Engineer: The target is the YwpF protein: MTLNLLNNSKIINIKLMGCGNMKTFKAVRFQIVNEHGRIIEYELEDGVIINKEESGTGWLLEIVISNEHYETFKEYQDNEQLLDIRVVITRPANDPALFESTVKSIKNFKTTMSIVFECHIYTLRQQYAESLLEQLIDDGLSGEELKKSFNRMMQSKPKLKDEKLEE

The starting design is an 82-residue minibinder: MTDEELADLLDVIAYIARKGYLSESRARFFMNLARRLPRFREFLREFARENGLPGDLDDFENFRRAMRALLEEIHRRREEQQ

The predicted pose of the binder on its target:
Amino acid sequence: MTLNLLNNSKIINIKLMGCGNMKTFKAVRFQIVNEHGRIIEYELEDGVIINKEESGTGWLLEIVISNEHYETFKEYQDNEQLLDIRVVITRPANDPALFESTVKSIKNFKTTMSIVFECHIYTLRQQYAESLLEQLIDDGLSGEELKKSFNRMMQSKPKLKDEKLEE
Amino acid sequence: MTDEELADLLDVIAYIARKGYLSESRARFFMNLARRLPRFREFLREFARENGLPGDLDDFENFRRAMRALLEEIHRRREEQQ
């Protein structure tokens, strides 16, 4: 009872001081895209992502996962490795948002760990443009034909082929 | 690939990577692209050498640095031409 009132009071105060621009969302799935383009998913026990617009640092992600992966993320932290992550926000059925991120901190507990990432989001337009260019090259286009087809399809944005099922 | 075809590819690349953070995923995209397009890979290798960067583009970090530098140069030139 008292704890809920204190939490609500702290949240209200933070919003008033932060101009109401900071937005907090539930992170429900978390994936890393490795150097070969494969997606590795880590099961979340908890996750939150925060848009830090007033700070200018982009997004902040905190996850809680099994600490069996501690050495993997510790290595990422120690090397200051830039990670391509995919985060499903709010609802499990939502498409993942893609971020460029680095590990900022790790707190290791008995069976779990908390990891904080500093993140910058890709635009959906850029994601589509990359997929389109790859498809046009796969179709054998080059030169002026490639450029014209790219420009035309970026305007109409037709659905791209699904090549990911078998390859 | 001819020089004209390469120039057209570079125009498309500039459209894709405008404000560039060059994330690992995006760098991997361009690295895979370069593997498929030998003329583009050779151009990037020469660009890296001319700019004092390592030319062994089979190394991912070397590739990423070269690609980031190329994107910065492309955007600088496009801004000057406006």

How does it sit?

Analyst: Its first two helices lie against a mostly helical site. Binder L9, V12 and I16 cover a hydrophobic patch around target L133 and F150. Binder D8 and D11 form salt bridges with target K147, while binder R26 and R36 pair with target E130 and D138. All structures and binding outcomes here are predictions, untested by experiment.

Engineer: What do the binder swaps F29→L and L33→V do?

Analyst: In helix 2, F29 rests on target E130, L133 and E134, while L33 grazes target L133 and I137. The mutant is predicted to bind worse, with no reliable placement. Shrinking both side chains may leave that surface poorly covered.

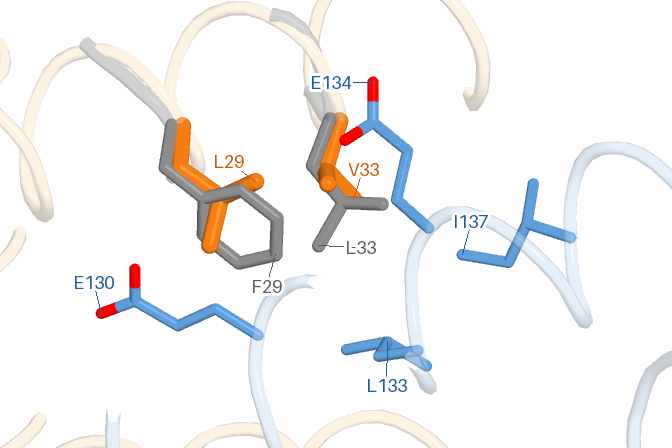
F29→L and L33→V overlaid on the earlier pose near target E130, L133, E134 and I137, with old side chains gray, new ones orange and target residues blue. Dashes in these pictures mark polar contacts in a single prediction; the text counts only contacts that most of the models share.

Engineer: And I16→L with R18→Y?

Analyst: In helix 1, I16 touches target A129, L133 and F150, and R18 has no regular partner. The pair is predicted to be harmful. Its pose is uncertain, so contacts cannot explain why.

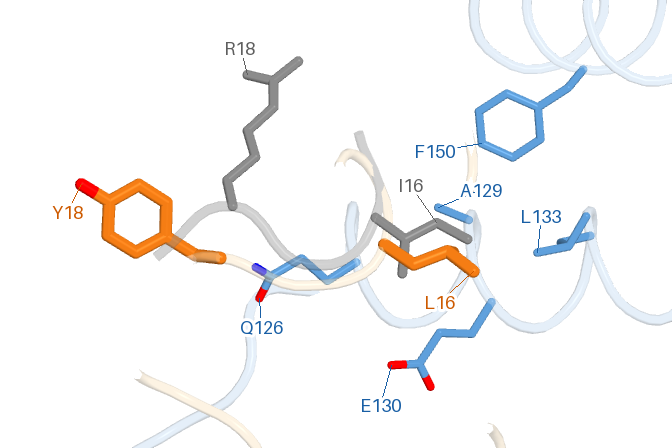
I16→L and R18→Y on the earlier pose, near target A129, L133 and F150.

Engineer: What about D8→N and K19→M?

Analyst: Besides its salt bridge, D8 contacts target G143 and the E144 backbone, while K19 is free. This mutant is predicted to bind better and becomes the current lead. The binder shifts, N8 hydrogen-bonds to target K147, and M19 meets target D84 and Y122. Methionine's flexible nonpolar chain may suit that ring, though either swap could be responsible.

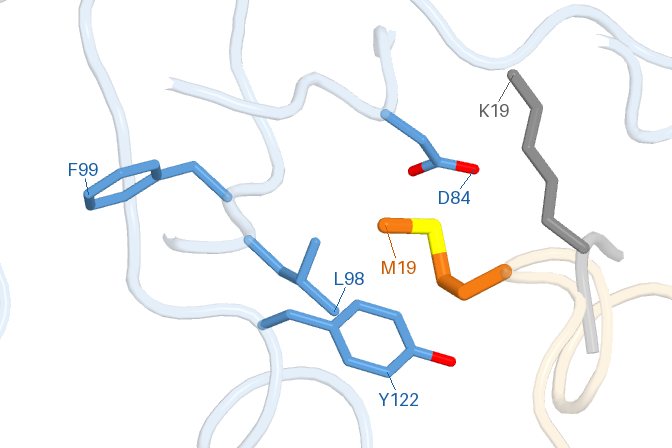
K19→M near target D84 and Y122.

Engineer: R26→Y with H75→Q?

Analyst: R26 now leans on target Q126, and H75, in helix 4, brushes target H36. Predicted binding is worse. Y26 still meets target Q126, while Q75 has no partner. A rigid ring may fit this polar spot poorly.

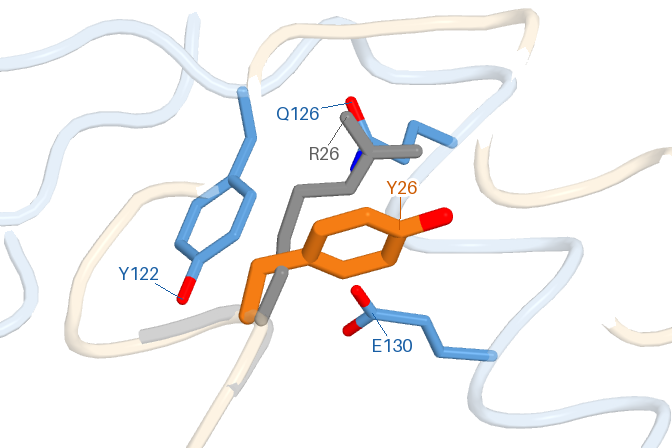
R26→Y near target Y122, Q126 and E130.

Engineer: F29→H with E79→Q?

Analyst: F29 covers target E130 and E134, and E79, in helix 4, touches target H36. These swaps are predicted to be harmful. H29 only skims the glutamates and Q79 loses contact, so either loss could matter.

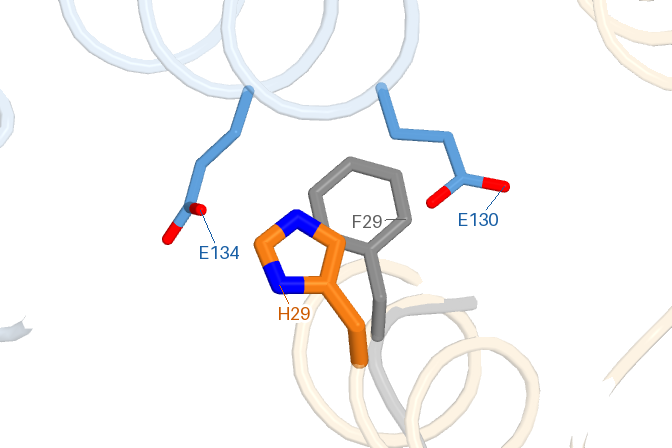
F29→H beside target E130 and E134.

Engineer: How about E5→K, I16→F and F29→S?

Analyst: E5 contacts target S142 and G143, I16 sits in the hydrophobic patch, and F29 covers the same glutamates. The mutant is predicted to bind worse. K5 loses a hydrogen bond to target S142, F16 trades target L133 and F150 for E130, and S29 hardly reaches the target. Reduced hydrophobic burial is a likely cause.

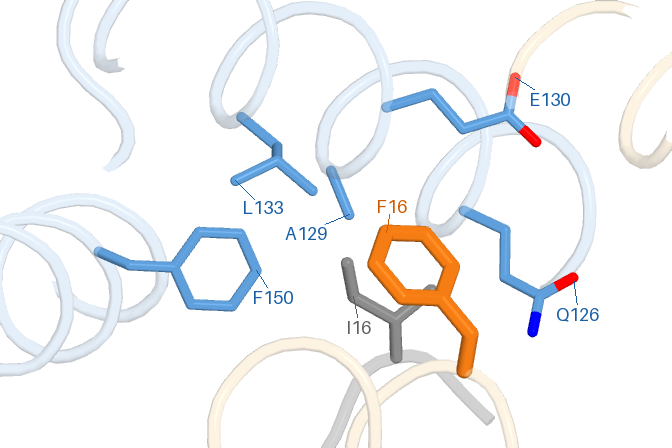
I16→F among target A129, E130, L133 and F150.

Engineer: N8→D, V12→T and M19→Y?

Analyst: N8 hydrogen-bonds to target K147, V12 nestles among target L133, K147 and F150, and M19 touches target D84 and Y122. Predicted binding is far worse, and no dependable pose emerges. Threonine's hydroxyl may be costly to bury at position 12, but that swap is not isolated.

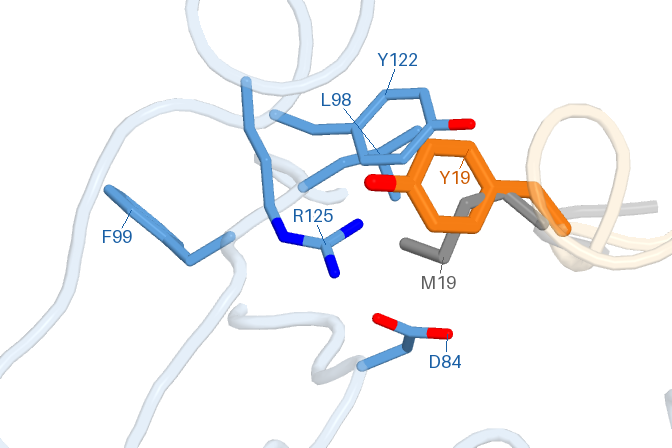
M19→Y on the earlier pose, near target D84, Y122 and R125.

Engineer: What happens with S23→N, E24→R and R26→T?

Analyst: Only R26 has a steady partner, target Q126. The combination is predicted to be helpful and becomes the current lead. T26 hydrogen-bonds to target Q126 and E130, N23 grazes Q126, and R24 stays free. Binder R36 gains a salt bridge to target E134, although N8 loses its hydrogen bond. A short hydroxyl side chain plausibly suits the polar surface facing position 26.

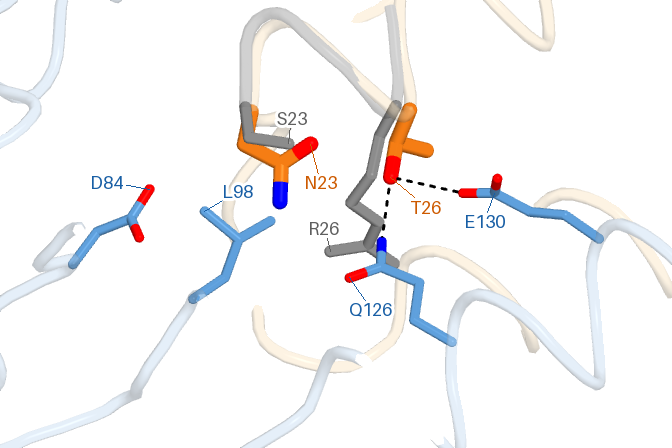
R26→T and S23→N near target Q126 and E130.

Engineer: R18→K, M19→P and R68→K?

Analyst: R18 lies near the like-charged target R125, M19 touches target Y122, and R68 is free. The swaps are predicted to be harmless, with binding about unchanged, and the current lead stays. In a shifted pose, K18 brushes target T57 and P19 has no partner, suggesting methionine's contact is dispensable here.

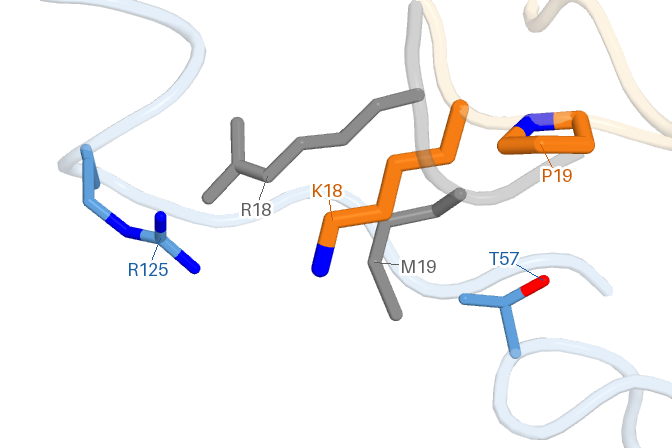
R18→K and M19→P near target T57 and R125.

Engineer: Y21→G with N32→R?

Analyst: Neither Y21, in the loop, nor N32, in helix 2, holds a target contact. This mutant is predicted to bind better and takes over as the current lead. The pose shifts, the G21 backbone and N23 hydrogen-bond to target Q126, and S25 bonds to target Y122, which M19 leaves. R32 forms a salt bridge with target E134. Glycine may let the loop settle closer while arginine complements the acidic helix.

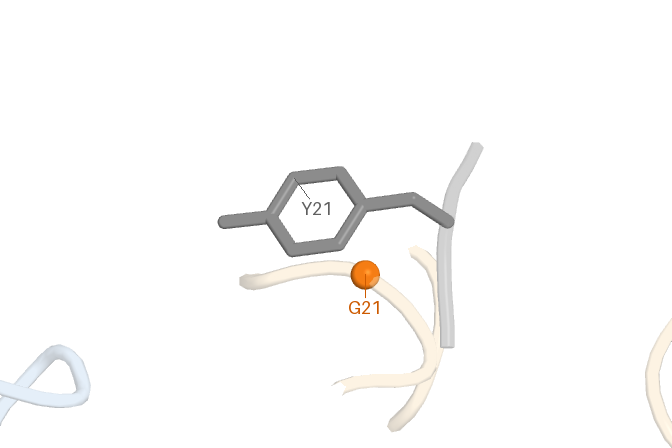
Y21→G, with the old binder laid onto the new pose.

Engineer: D11→H, S25→E and L37→S?

Analyst: D11 pairs with target K147, S25 bonds to target Y122, and L37 rests on target I137. Together the swaps are predicted to be harmful. The binder shifts, with H11 and E25 keeping their neighbors but losing the salt bridge and hydrogen bond. Neither S37 nor L33 holds target I137. Any of these losses could contribute.

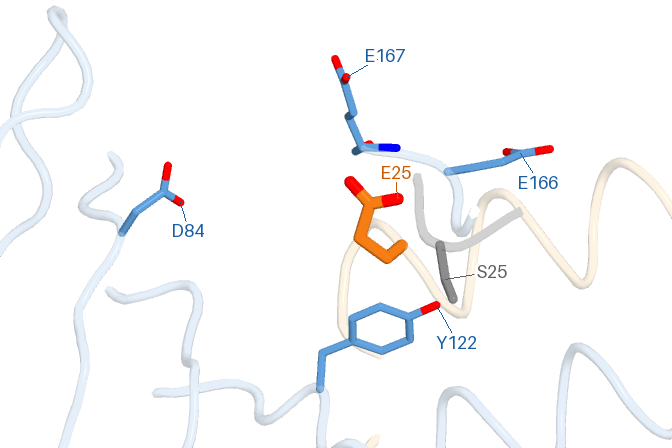
S25→E near target D84, Y122, E166 and E167.

Engineer: And N8→H, Y15→D and G55→D?

Analyst: N8 touches target G143 and K147. Y15 hydrogen-bonds to target R125 and covers F150 and M154, while G55 is free. Predicted binding is better, making this the current lead. H8 also reaches target E144, D15 merely brushes target N151, and D55 makes no contact. Binder M19 now meets target M154, perhaps compensating for the missing ring.

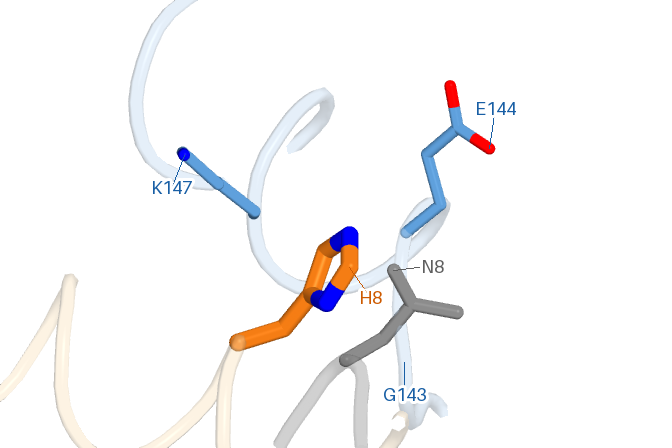
N8→H beside target G143, E144 and K147.

Engineer: V12→A with I16→H?

Analyst: Both old residues contact target L133 and F150, and I16 also meets target Q126, A129 and E130. The mutant is predicted to bind far worse and cannot be placed reliably. A smaller side chain beside a more polar one probably undermines the hydrophobic center.

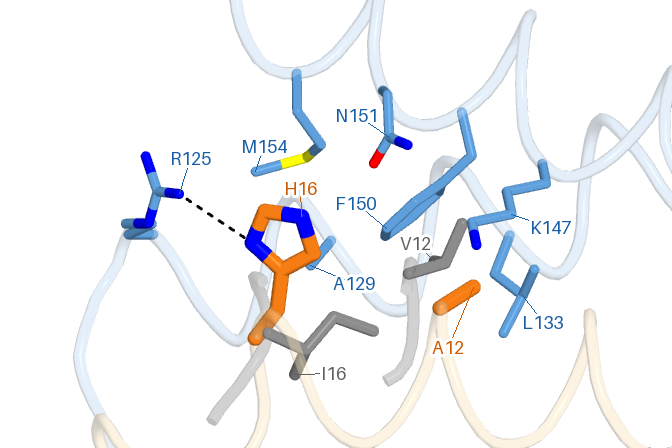
V12→A and I16→H near target A129, L133, K147 and F150.

Engineer: R24→K with F29→W?

Analyst: R24 skims target L82 and E100, and F29 spans target E130, L133 and E134. The pair is predicted to be harmful. K24 is free, while W29 keeps those contacts and hydrogen-bonds to target E134. However, binder R32 loses its salt bridge, S25 its backbone bond to target E100, and L33 its contact with target I137. The larger ring may displace its neighbors.

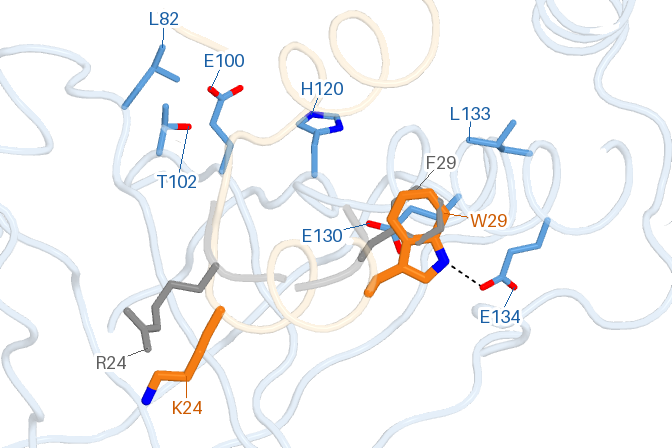
F29→W and R24→K near target L82, E100, E130, L133 and E134.

Engineer: H8→A with G20→V?

Analyst: H8 lies along target G143, E144 and K147, and G20 just reaches target Q126. This mutant is predicted to bind worse. V20 presses against target Q126, but A8 loses target E144, and binder I16 loses its backbone bond to Q126. Valine may crowd the loop, or alanine may be too short.

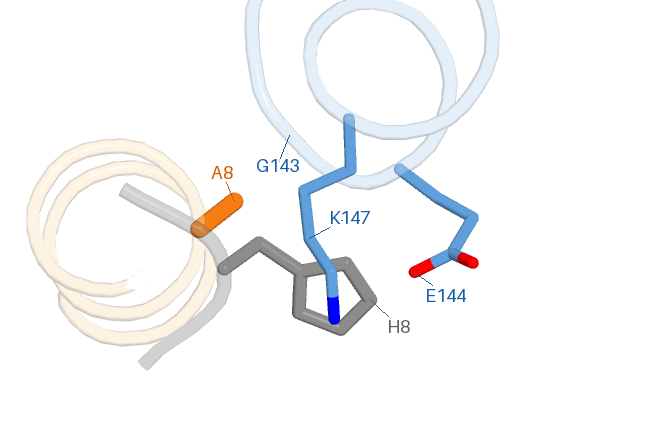
H8→A beside target G143, E144 and K147.

Engineer: D15→G with F29→L?

Analyst: D15 grazes target N151, and F29 spans target E130, L133 and E134. Predicted binding is worse. G15 has no partner, L29 misses target L133, and binder N23 and R36 lose bonds to target Q126 and E134, respectively. Leucine probably covers less surface, and glycine may loosen helix 1.

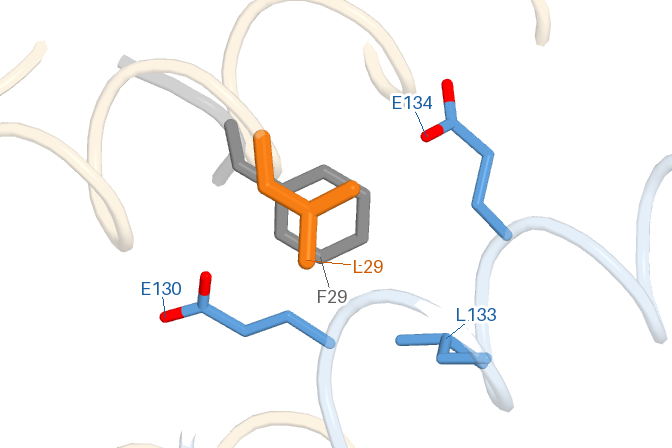
F29→L beside target E130, L133 and E134.

Engineer: M19→D with S25→H?

Analyst: M19 touches target R125, Q126, A129 and M154. S25 rests on target Y122, with a backbone bond to E100. The swaps are predicted to be harmful. D19 forms a salt bridge with target R125, while H25 keeps only target Y122. The new charge pair apparently cannot offset the lost contacts.

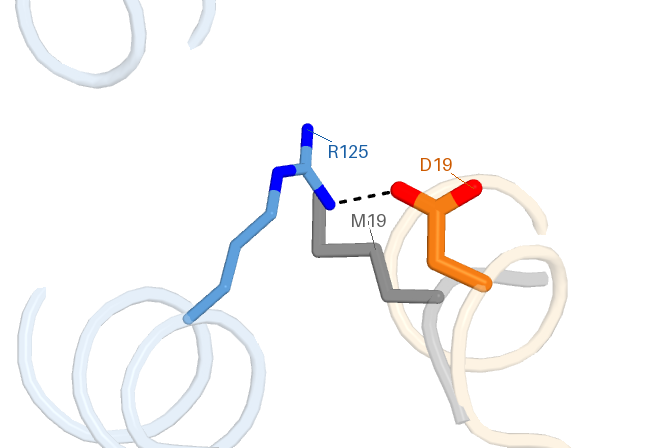
M19→D beside target R125.

Engineer: Which design comes out best?

Analyst: The one that gains H8, D15 and D55, carrying M19, G21, N23, R24, T26 and R32 forward. It is predicted to bind far better than the start, with a confidently modelled interface: MTDEELAHLLDVIADIARMGGLNRSTARFFMRLARRLPRFREFLREFARENGLPDDLDDFENFRRAMRALLEEIHRRREEQQ

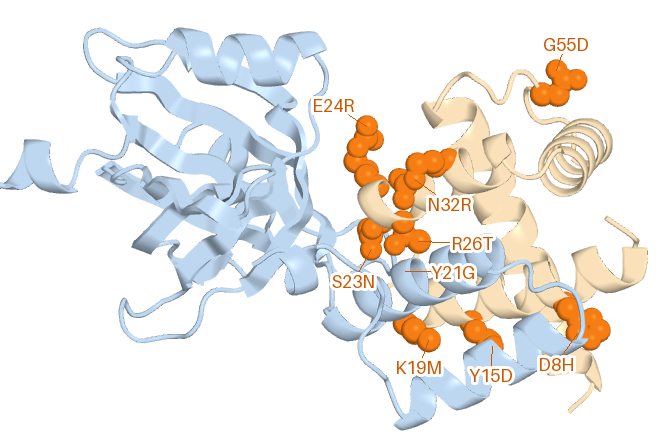
The final complex, with the target pale blue, the binder pale orange and side chains differing from the start as orange spheres.

Engineer: What does this target want from a binder?

Analyst: The predictions favor a hydrophobic center, with binder V12 and I16 against target L133 and F150, and phenylalanine at 29 alongside. Around it, they favor a loop glycine at 21 and short polar residues at 23, 25 and 26, hydrogen-bonding to target Q126, E100 and E130. Binder D11 complements target K147, and arginines at 32 and 36 face target E134 and D138. Binder H8 and M19 extend the contact surface.

They disfavor smaller or more polar residues at the center, and bulkier rings at 16 or 29. Because the swaps come in groups, each single-position preference remains an inference.